Designing a nanobody against a small zinc finger protein

A leucine on a beta strand, with greasy valines and acidic side chains nearby, marks the site on this target, the small CPxCG-related zinc finger protein from Achromobacter. The binder is a nanobody, numbered sequentially along its chain. All structures and outcomes here are predictions from modeled interfaces, not measurements.

Target: MATCNDCSAIEPDKRGAAGHPHLVSLGEVRSMEAARKGARQELFVCARCDTEWEYTHDKRDETAGWRRVQPAREHTRG

Starting nanobody: DVQLQESGGGLVQAGGSLRLSCAASGSLLSFRPVGWWRQAPGKEREFVARINSAGSTILADSVKGRFTISIDSAENTLALQMNRLKPEDTAVYYCFALSRNMYWGQGTQVTVSS

The two are predicted to dock like this:
């Protein structure tokens, strides 16, 4: 399914950039290790287009924020 | 309406294994993603694992190498294989599935004794 307009409008790699209302949090995926580094990562899925996003919470990194989860590569070569 | 039913929980000794199952009233392949949460008494819900429509898996760091998530499309069930269980894995385990809304079941209790 094509990426929806709301997901296309997300500005990746910018701390504090807005998400959109259809993102559903699945929770933190790197809780303990990321916290030791002063960062937290949270996994989201868009309920409209199924695009997956990670949001990195790191006040010291201007490029933290939204990053699209890369499509799966497990089914390409096995 | 989506109904999810977890099963396979129980009491197990540390180092043991359990396999949880989640049956859905609709096709699991139509949900994106499906996965597992857990919640121990007095704690917030914790992400355990998810499998997406492309078959890609993500597991929480605390369970990587010990837990495996899979879908049996012929049986229309989501499974969580839990090996080398620790007392810290004690929790109620919920399967979840996302479509227009997030759905989850009533949970199955896993208790790991030392």
């Amino acid at each position: 399914m094509a990426t929806c307009n709301d997901c296309s409008a997300i500005e990746p790699d910018k701390r504090g950039a807005a998400g959109h209302p259809h993102l559903v949090s699945l929770g933190e995926v790197r809780s303990m290790e990321a916290a030791r580094k002063g960062a937290r990562q949270e996994l989201f899925v868009c309920a409209r287009c199924d695009t997956e996003w990670e949001y990195t919470h790191d006040k010291r990194d201007e490029t933290a924020g939204w990053r699209r989860v890369q499509p799966a590569r497990e089914h390409t070569r096995g | 309406d989506v109904q999810l039913q977890e099963s396979g929980g129980g009491l197990v000794q540390a180092g043991g294994s359990l396999r949880l199952s989640c049956a859905a009233s609709g096709s699991l392949l139509s949900f994106r993603p499906v996965g597992w949460w857990r919640q121990a008494p007095g704690k917030e819900r914790e992400f355990v694992a998810r499998i997406n429509s492309a078959g890609s898996t993500i597991l929480a760091d605390s369970v990587k190498g010990r837990f495996t998530i899979s879908i049996d499309s012929a049986e229309n069930t989501l499974a969580l294989q839990m090996n080398r269980l620790k007392p810290e894995d004690t929790a109620v385990y919920y399967c979840f599935a996302l479509s227009r809304n997030m759905y989850w079941g009533q949970g199955t209790q896993v208790t790991v004794s030392s």

Initially, the binder's framework residues Trp37 and Phe47, with Phe96 of CDR3, gather around that leucine, target Leu26. Binder Pro33 and Leu98 rest on target Val45, while binder Arg32 and Arg50 form salt bridges with target Asp50 and Glu52, respectively. Each step makes substitutions in the best design so far, called the reference.

Problem: How does the Thr57Ser, Leu98Tyr, Arg100Phe variant compare with the reference in predicted affinity?

Solution: It falls short, and has no reliable pose. Of the replaced residues, only Leu98 in CDR3 steadily touches the target, at Val45. A larger tyrosine may fit poorly there, but the step does not isolate it.

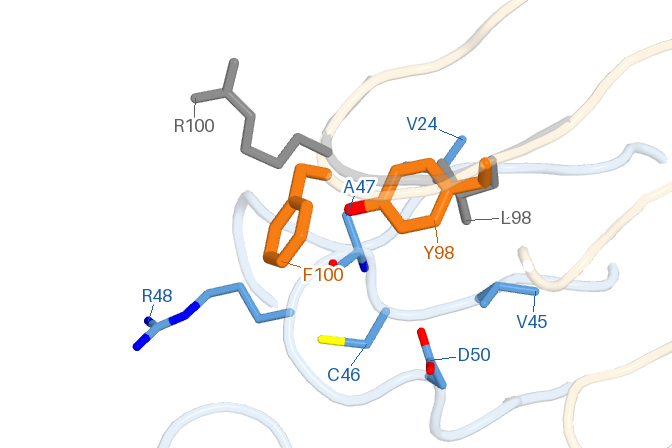
Leu98Tyr and Arg100Phe overlaid on the earlier pose near target Val24, Val45 and Ala47, with old side chains gray, new ones orange and target residues blue. Dashes in these pictures mark polar contacts in a single prediction; the text goes by what most predictions agree on, which may be fewer bonds.

Problem: Does Ser56Trp with Ile58Thr and Ser99Met improve predicted binding?

Solution: No, it is a regression, with no settled placement. Ser56 in CDR2 lies against target Ala72, where tryptophan might be too bulky; the other two positions have no steady contact to lose.

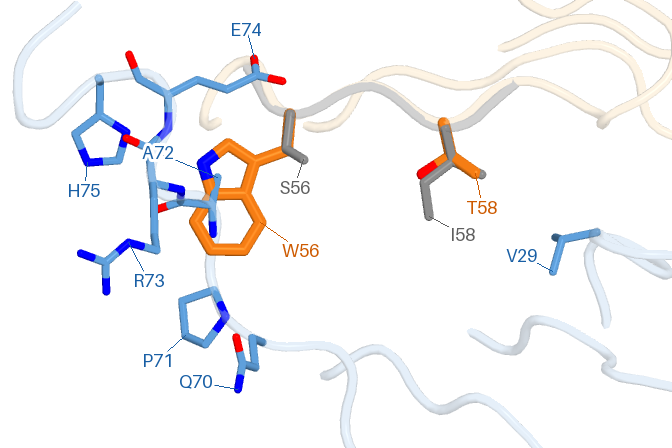
Ser56Trp and Ile58Thr overlaid on the earlier pose near target Ala72 and Glu74.

Problem: What is the computed verdict on Ser56Ala, Leu98Thr and Arg100Lys?

Solution: Unfavorable: weaker predicted binding and an uncertain pose. Ser56 loses its hydroxyl beside target Ala72, and threonine offers target Val45 less hydrocarbon than leucine does. Either could matter, as could the change at the noncontacting Arg100.

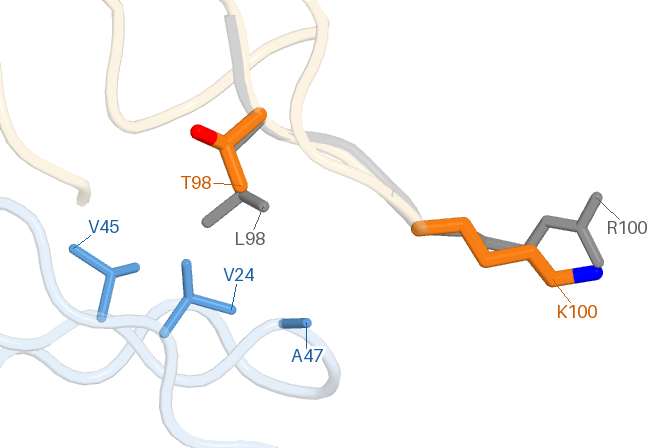
Leu98Thr and Arg100Lys overlaid on the earlier pose near target Val24, Val45 and Ala47.

Problem: Which is predicted to bind more tightly, the reference or the Arg32Phe, Asn52Asp, Gly55Pro variant?

Solution: The reference; the variant cannot be placed with confidence. Phenylalanine cannot keep the CDR1 salt bridge to target Asp50. In CDR2, aspartate puts a negative charge where Asn52 grazes target Glu52, and proline constrains the backbone. All are plausible costs.

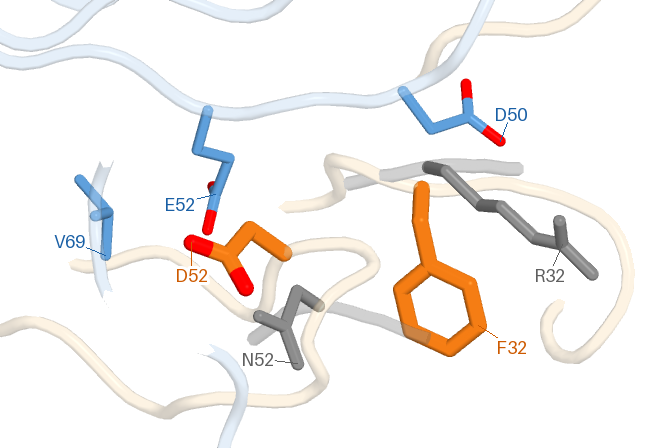
Arg32Phe and Asn52Asp overlaid on the earlier pose near target Asp50 and Glu52.

Problem: How does predicted affinity fare with Arg50Trp, Asn52Thr and Arg100Pro?

Solution: It drops below the reference, and no dependable pose emerges. Tryptophan replaces the CDR2 partner of target Glu52 with a bulky neutral ring, although its effect cannot be separated from the changes at the lightly touching Asn52 and the free Arg100.

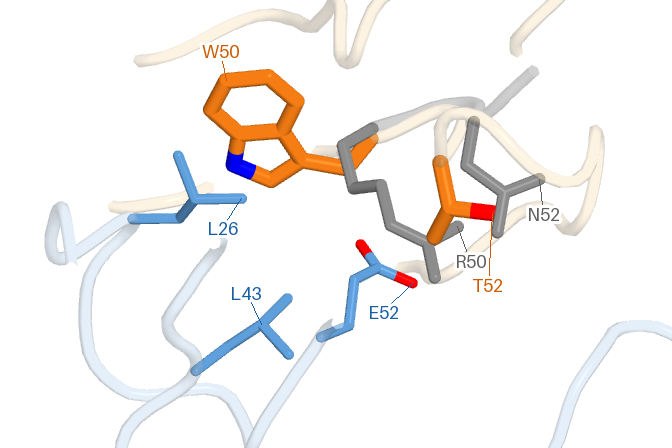
Arg50Trp and Asn52Thr overlaid on the earlier pose near target Leu26, Leu43 and Glu52.

Problem: Is Ala54Arg an improvement in modeled binding?

Solution: Yes, and it becomes the reference. This CDR2 alanine only brushes target Ala72, and the arginine makes no steady contact, so contacts do not explain the gain. Positive charge may suit the acidic surface nearby.

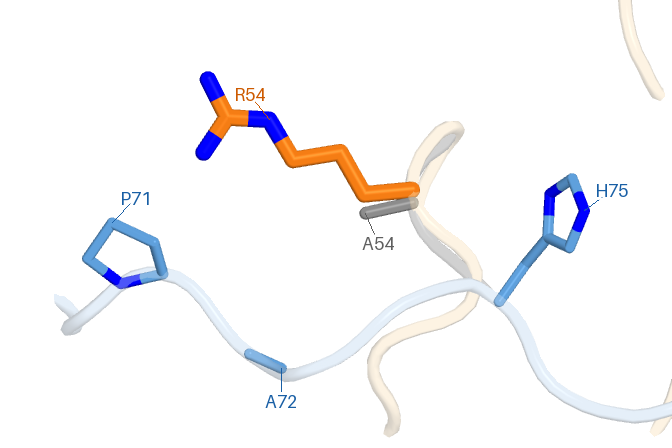
Ala54Arg near target Pro71, Ala72 and His75.

Problem: What is the predicted verdict on Gly55Arg, Ile58Leu and Met102Leu?

Solution: Favorable: much stronger predicted binding, and all three carry forward. Arg55 finds no steady partner. Leu58 lightly touches target Leu43, Glu52 and Val69, where isoleucine reaches only Val69, and Leu102 keeps the CDR3 contact with target Val24. Elsewhere, binder Ser53 gains a hydrogen bond to target Asp50, and binder Leu98 moves from target Val45 to Val24. The fit seems to adjust as a whole.

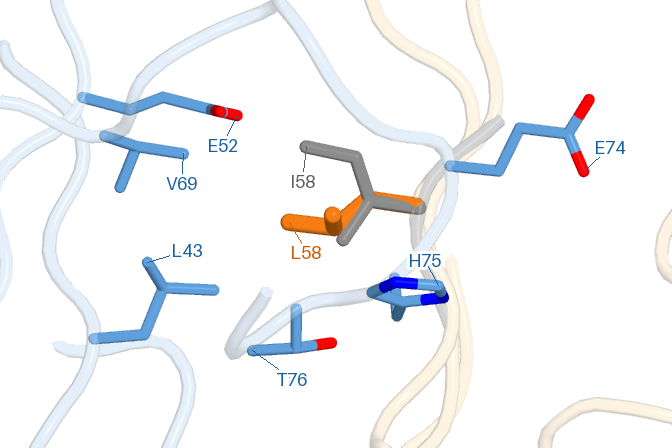
Ile58Leu near target Leu43, Glu52 and Val69, with the old binder overlaid on the new pose.

Problem: Between the Arg32Val, Pro33Val, Ser53Glu variant and the reference, which has the tighter predicted binding?

Solution: The reference, by far, as the variant lacks a credible pose. Arg32 pairs with target Asp50 and hydrogen bonds to the backbone of target Ala47; a valine side chain can do neither. Pro33 is replaced beside target Val45, and glutamate could repel the Asp50 that Ser53 bonds to.

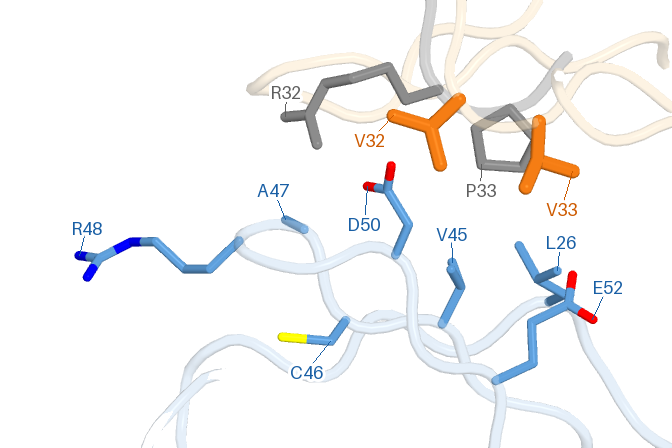
Arg32Val and Pro33Val near target Val45, Ala47 and Asp50.

Problem: How does Arg50Met compare in predicted affinity?

Solution: It matches the reference closely and is not kept. The salt bridge to target Glu52 disappears, as does binder Arg32's bond to target Ala47. Methionine instead nestles against target Leu26 and Glu52, and binder Asn52 hydrogen bonds to that glutamate, apparently compensating.

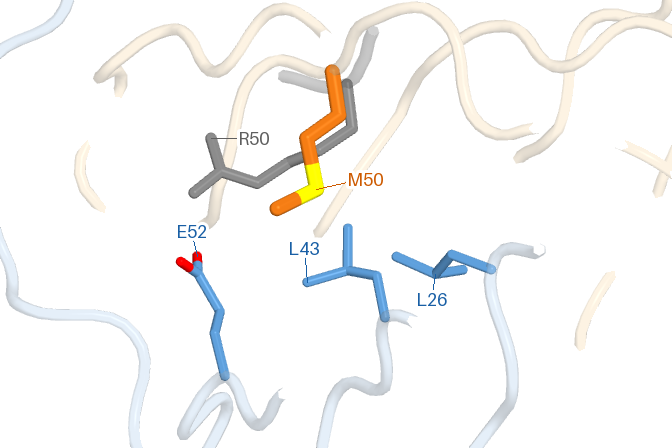
Arg50Met near target Leu26, Leu43 and Glu52.

Problem: Do Leu29Phe, Ser56Lys and Leu102Met improve computed binding?

Solution: Yes, and this is the new reference. Positions 29 and 56 go from no steady contact to engaging the target's tail: Phe29 in CDR1 meets Arg77, while Lys56 lies along Glu74 and His75 and hydrogen bonds to Thr76. Binder Asn52 also bonds to target Glu74. Met102 still covers target Val24, though binder Leu98 leaves it. The tail contacts probably help, but the credit is shared.

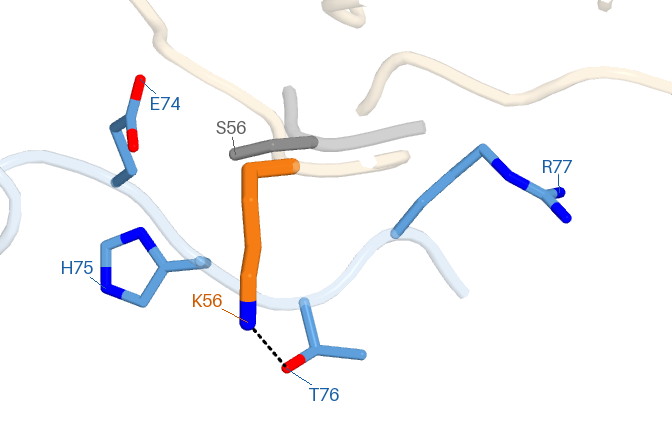
Ser56Lys beside target Glu74, His75, Thr76 and Arg77.

Problem: What is the modeled verdict on Ser99Asp, Asn101Ser and Met102Leu?

Solution: Indifferent: no real change, so the reference stays. CDR3 positions 99 and 101 remain without steady partners, and leucine covers target Val24 as methionine does. Binder Lys56 loses touch with target His75 at no evident net cost.

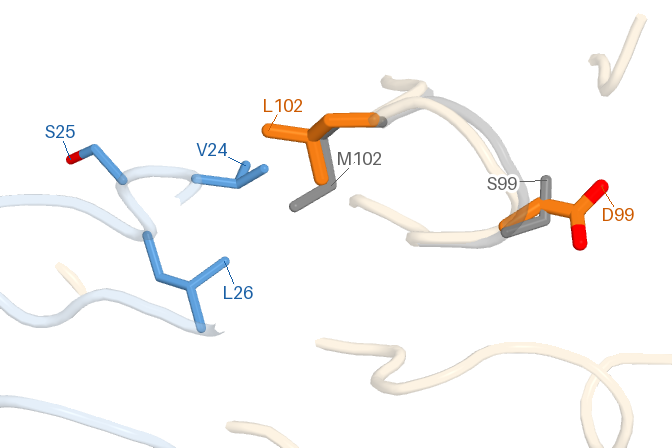
Met102Leu and Ser99Asp near target Val24, Ser25 and Leu26.

Problem: Which should bind more tightly in the model, the Pro33Glu, Lys56Arg, Met102Leu variant or the reference?

Solution: The reference, by a wide margin; the variant's position is unresolved. Pro33 sits against target Leu26 and Val45, a greasy setting for a charged glutamate. That is a likely cause, since Leu102 is tolerated in other steps, though arginine could also disturb Lys56's hold on the target's tail.

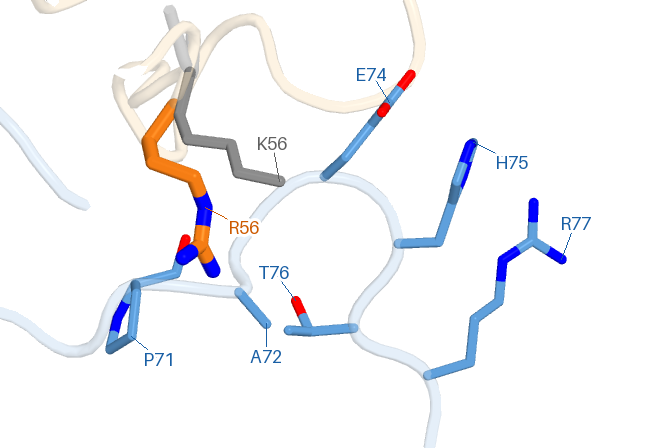
Lys56Arg near target Glu74, His75 and Thr76.

Problem: Where does Arg32Tyr stand against the reference in predicted affinity?

Solution: Far below it, without a trustworthy pose. This lone substitution shows that the position matters. Arginine's long, charged side chain reaches both target Asp50 and the Ala47 backbone, a role that tyrosine, like phenylalanine and valine, seems unable to fill.

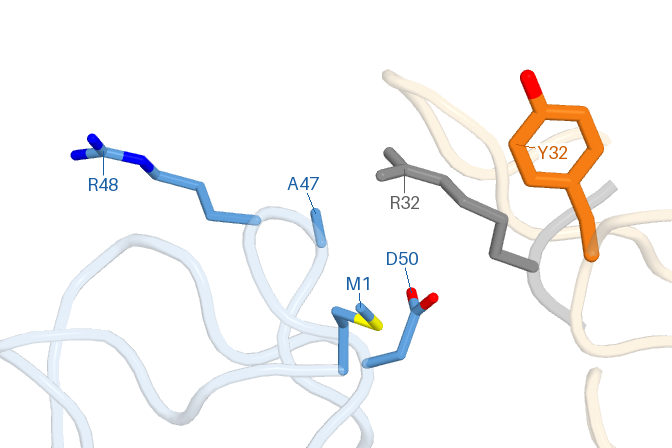
Arg32Tyr near target Ala47, Arg48 and Asp50.

Problem: Do Arg50Tyr, Asn52His and Arg54Tyr represent a gain in predicted binding?

Solution: No, a large regression, leaving the pose in doubt. In the reference, Arg50 bridges target Glu52 and Glu74, while Asn52 and Arg54 also hold Glu74. Swapping all three for rings probably deprives these acids of their partners.

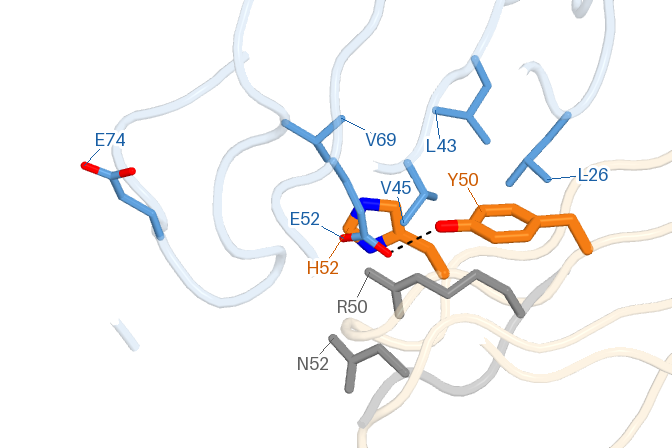
Arg50Tyr and Asn52His near target Leu26, Glu52 and Glu74.

Problem: What is the binding prediction for Asn101Ser?

Solution: No real change, and it is not adopted. Neither small polar side chain steadily touches the target from this CDR3 position.

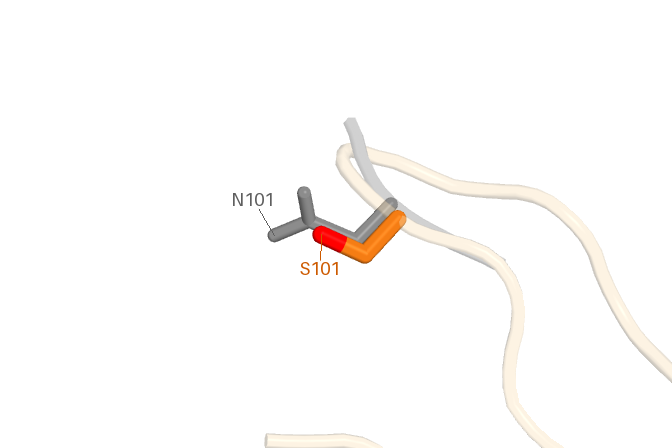
Asn101Ser, with no target residue close enough to draw.

Problem: Compare the Phe29Ile, Pro33Glu, Arg50Gly variant with the reference: which has the higher predicted affinity?

Solution: The reference, by a long way, with no convincing pose for the variant. The ring against target Arg77 is removed, glutamate again replaces the proline beside target Leu26 and Val45, and glycine cannot reach target Glu52 or Glu74. The individual costs are unknown.

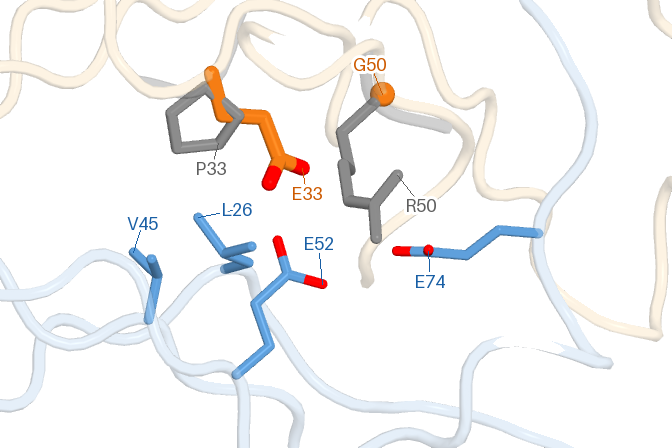
Pro33Glu and Arg50Gly overlaid on the earlier pose near target Leu26, Val45, Glu52 and Glu74.

Problem: How do Arg50Tyr, Arg54Leu and Lys56Ser affect expected affinity?

Solution: It falls far short of the reference, and the pose shifts. Tyr50 contacts target Leu26 and hydrogen bonds to target Glu52, but Leu54 and Ser56 hold nothing steadily. Both salt bridges to target Glu74 vanish, along with binder Asn52's bond to it, and binder Glu44 approaches the like-charged target Glu28. Releasing the tail plausibly outweighs the new contacts.

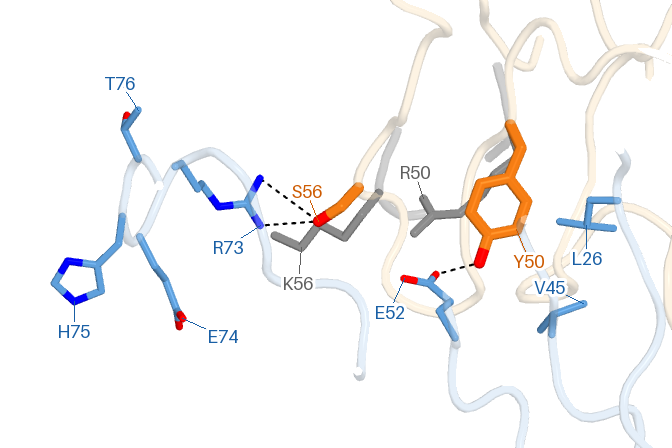
Arg50Tyr and Lys56Ser near target Leu26, Glu52, Glu74 and Thr76.

Problem: Does the Ser99Asp, Arg100Gly, Met102Leu variant improve on the reference in predicted binding?

Solution: Yes, and all three are kept. Positions 99 and 100 have no steady contact before or after, while Leu102 stays on target Val24 and binder Leu98 returns to it. Ser99Asp and Met102Leu bring no gain when combined with Asn101Ser, so glycine may help CDR3 settle, although it is never tested alone.

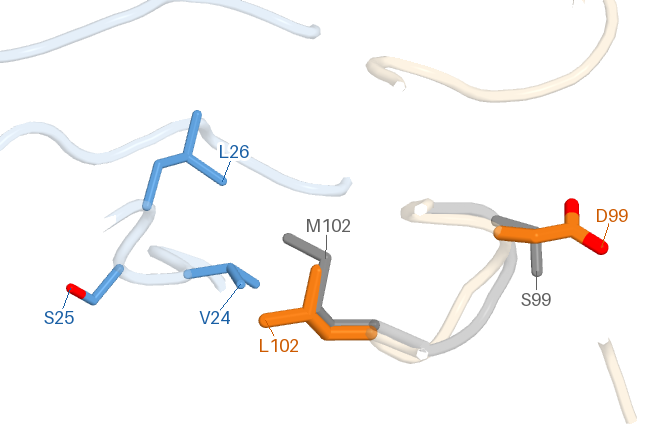
Met102Leu and Ser99Asp beside target Val24, Ser25 and Leu26.

This design is the best overall, with a confidently modeled interface and far stronger predicted binding than the start. It carries Leu29Phe, Ala54Arg, Gly55Arg, Ser56Lys, Ile58Leu, Ser99Asp, Arg100Gly and Met102Leu.

Final nanobody: DVQLQESGGGLVQAGGSLRLSCAASGSLFSFRPVGWWRQAPGKEREFVARINSRRKTLLADSVKGRFTISIDSAENTLALQMNRLKPEDTAVYYCFALDGNLYWGQGTQVTVSS

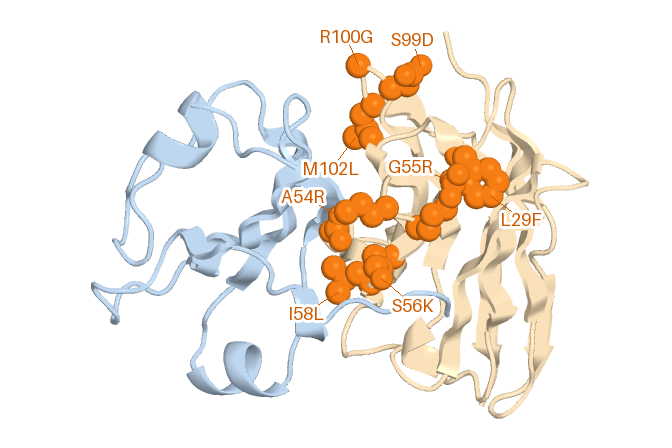
The whole final complex, with the target pale blue, the binder pale orange and side chains that differ from the start as orange spheres.

The predictions favor a hydrophobic center bordered by positive and polar side chains. At the center, binder Trp37, Phe47 and Phe96 cover target Leu26, Pro33 meets target Val45, and Leu98 and Leu102 cover target Val24, with methionine also workable at 102. The clearest single requirement is binder Arg32, opposite target Asp50 and Ala47.

In CDR2, the favored set is Arg50, Asn52 and Arg54 around target Glu52 and Glu74, Ser53 on target Asp50, and Lys56 and Thr57 along the tail. Methionine can replace Arg50 in a design where that arginine bridges only Glu52. The models disfavor losing Arg32, combinations that put acids at binder positions 33, 52 or 53, and stripping CDR2 of its positive charges together.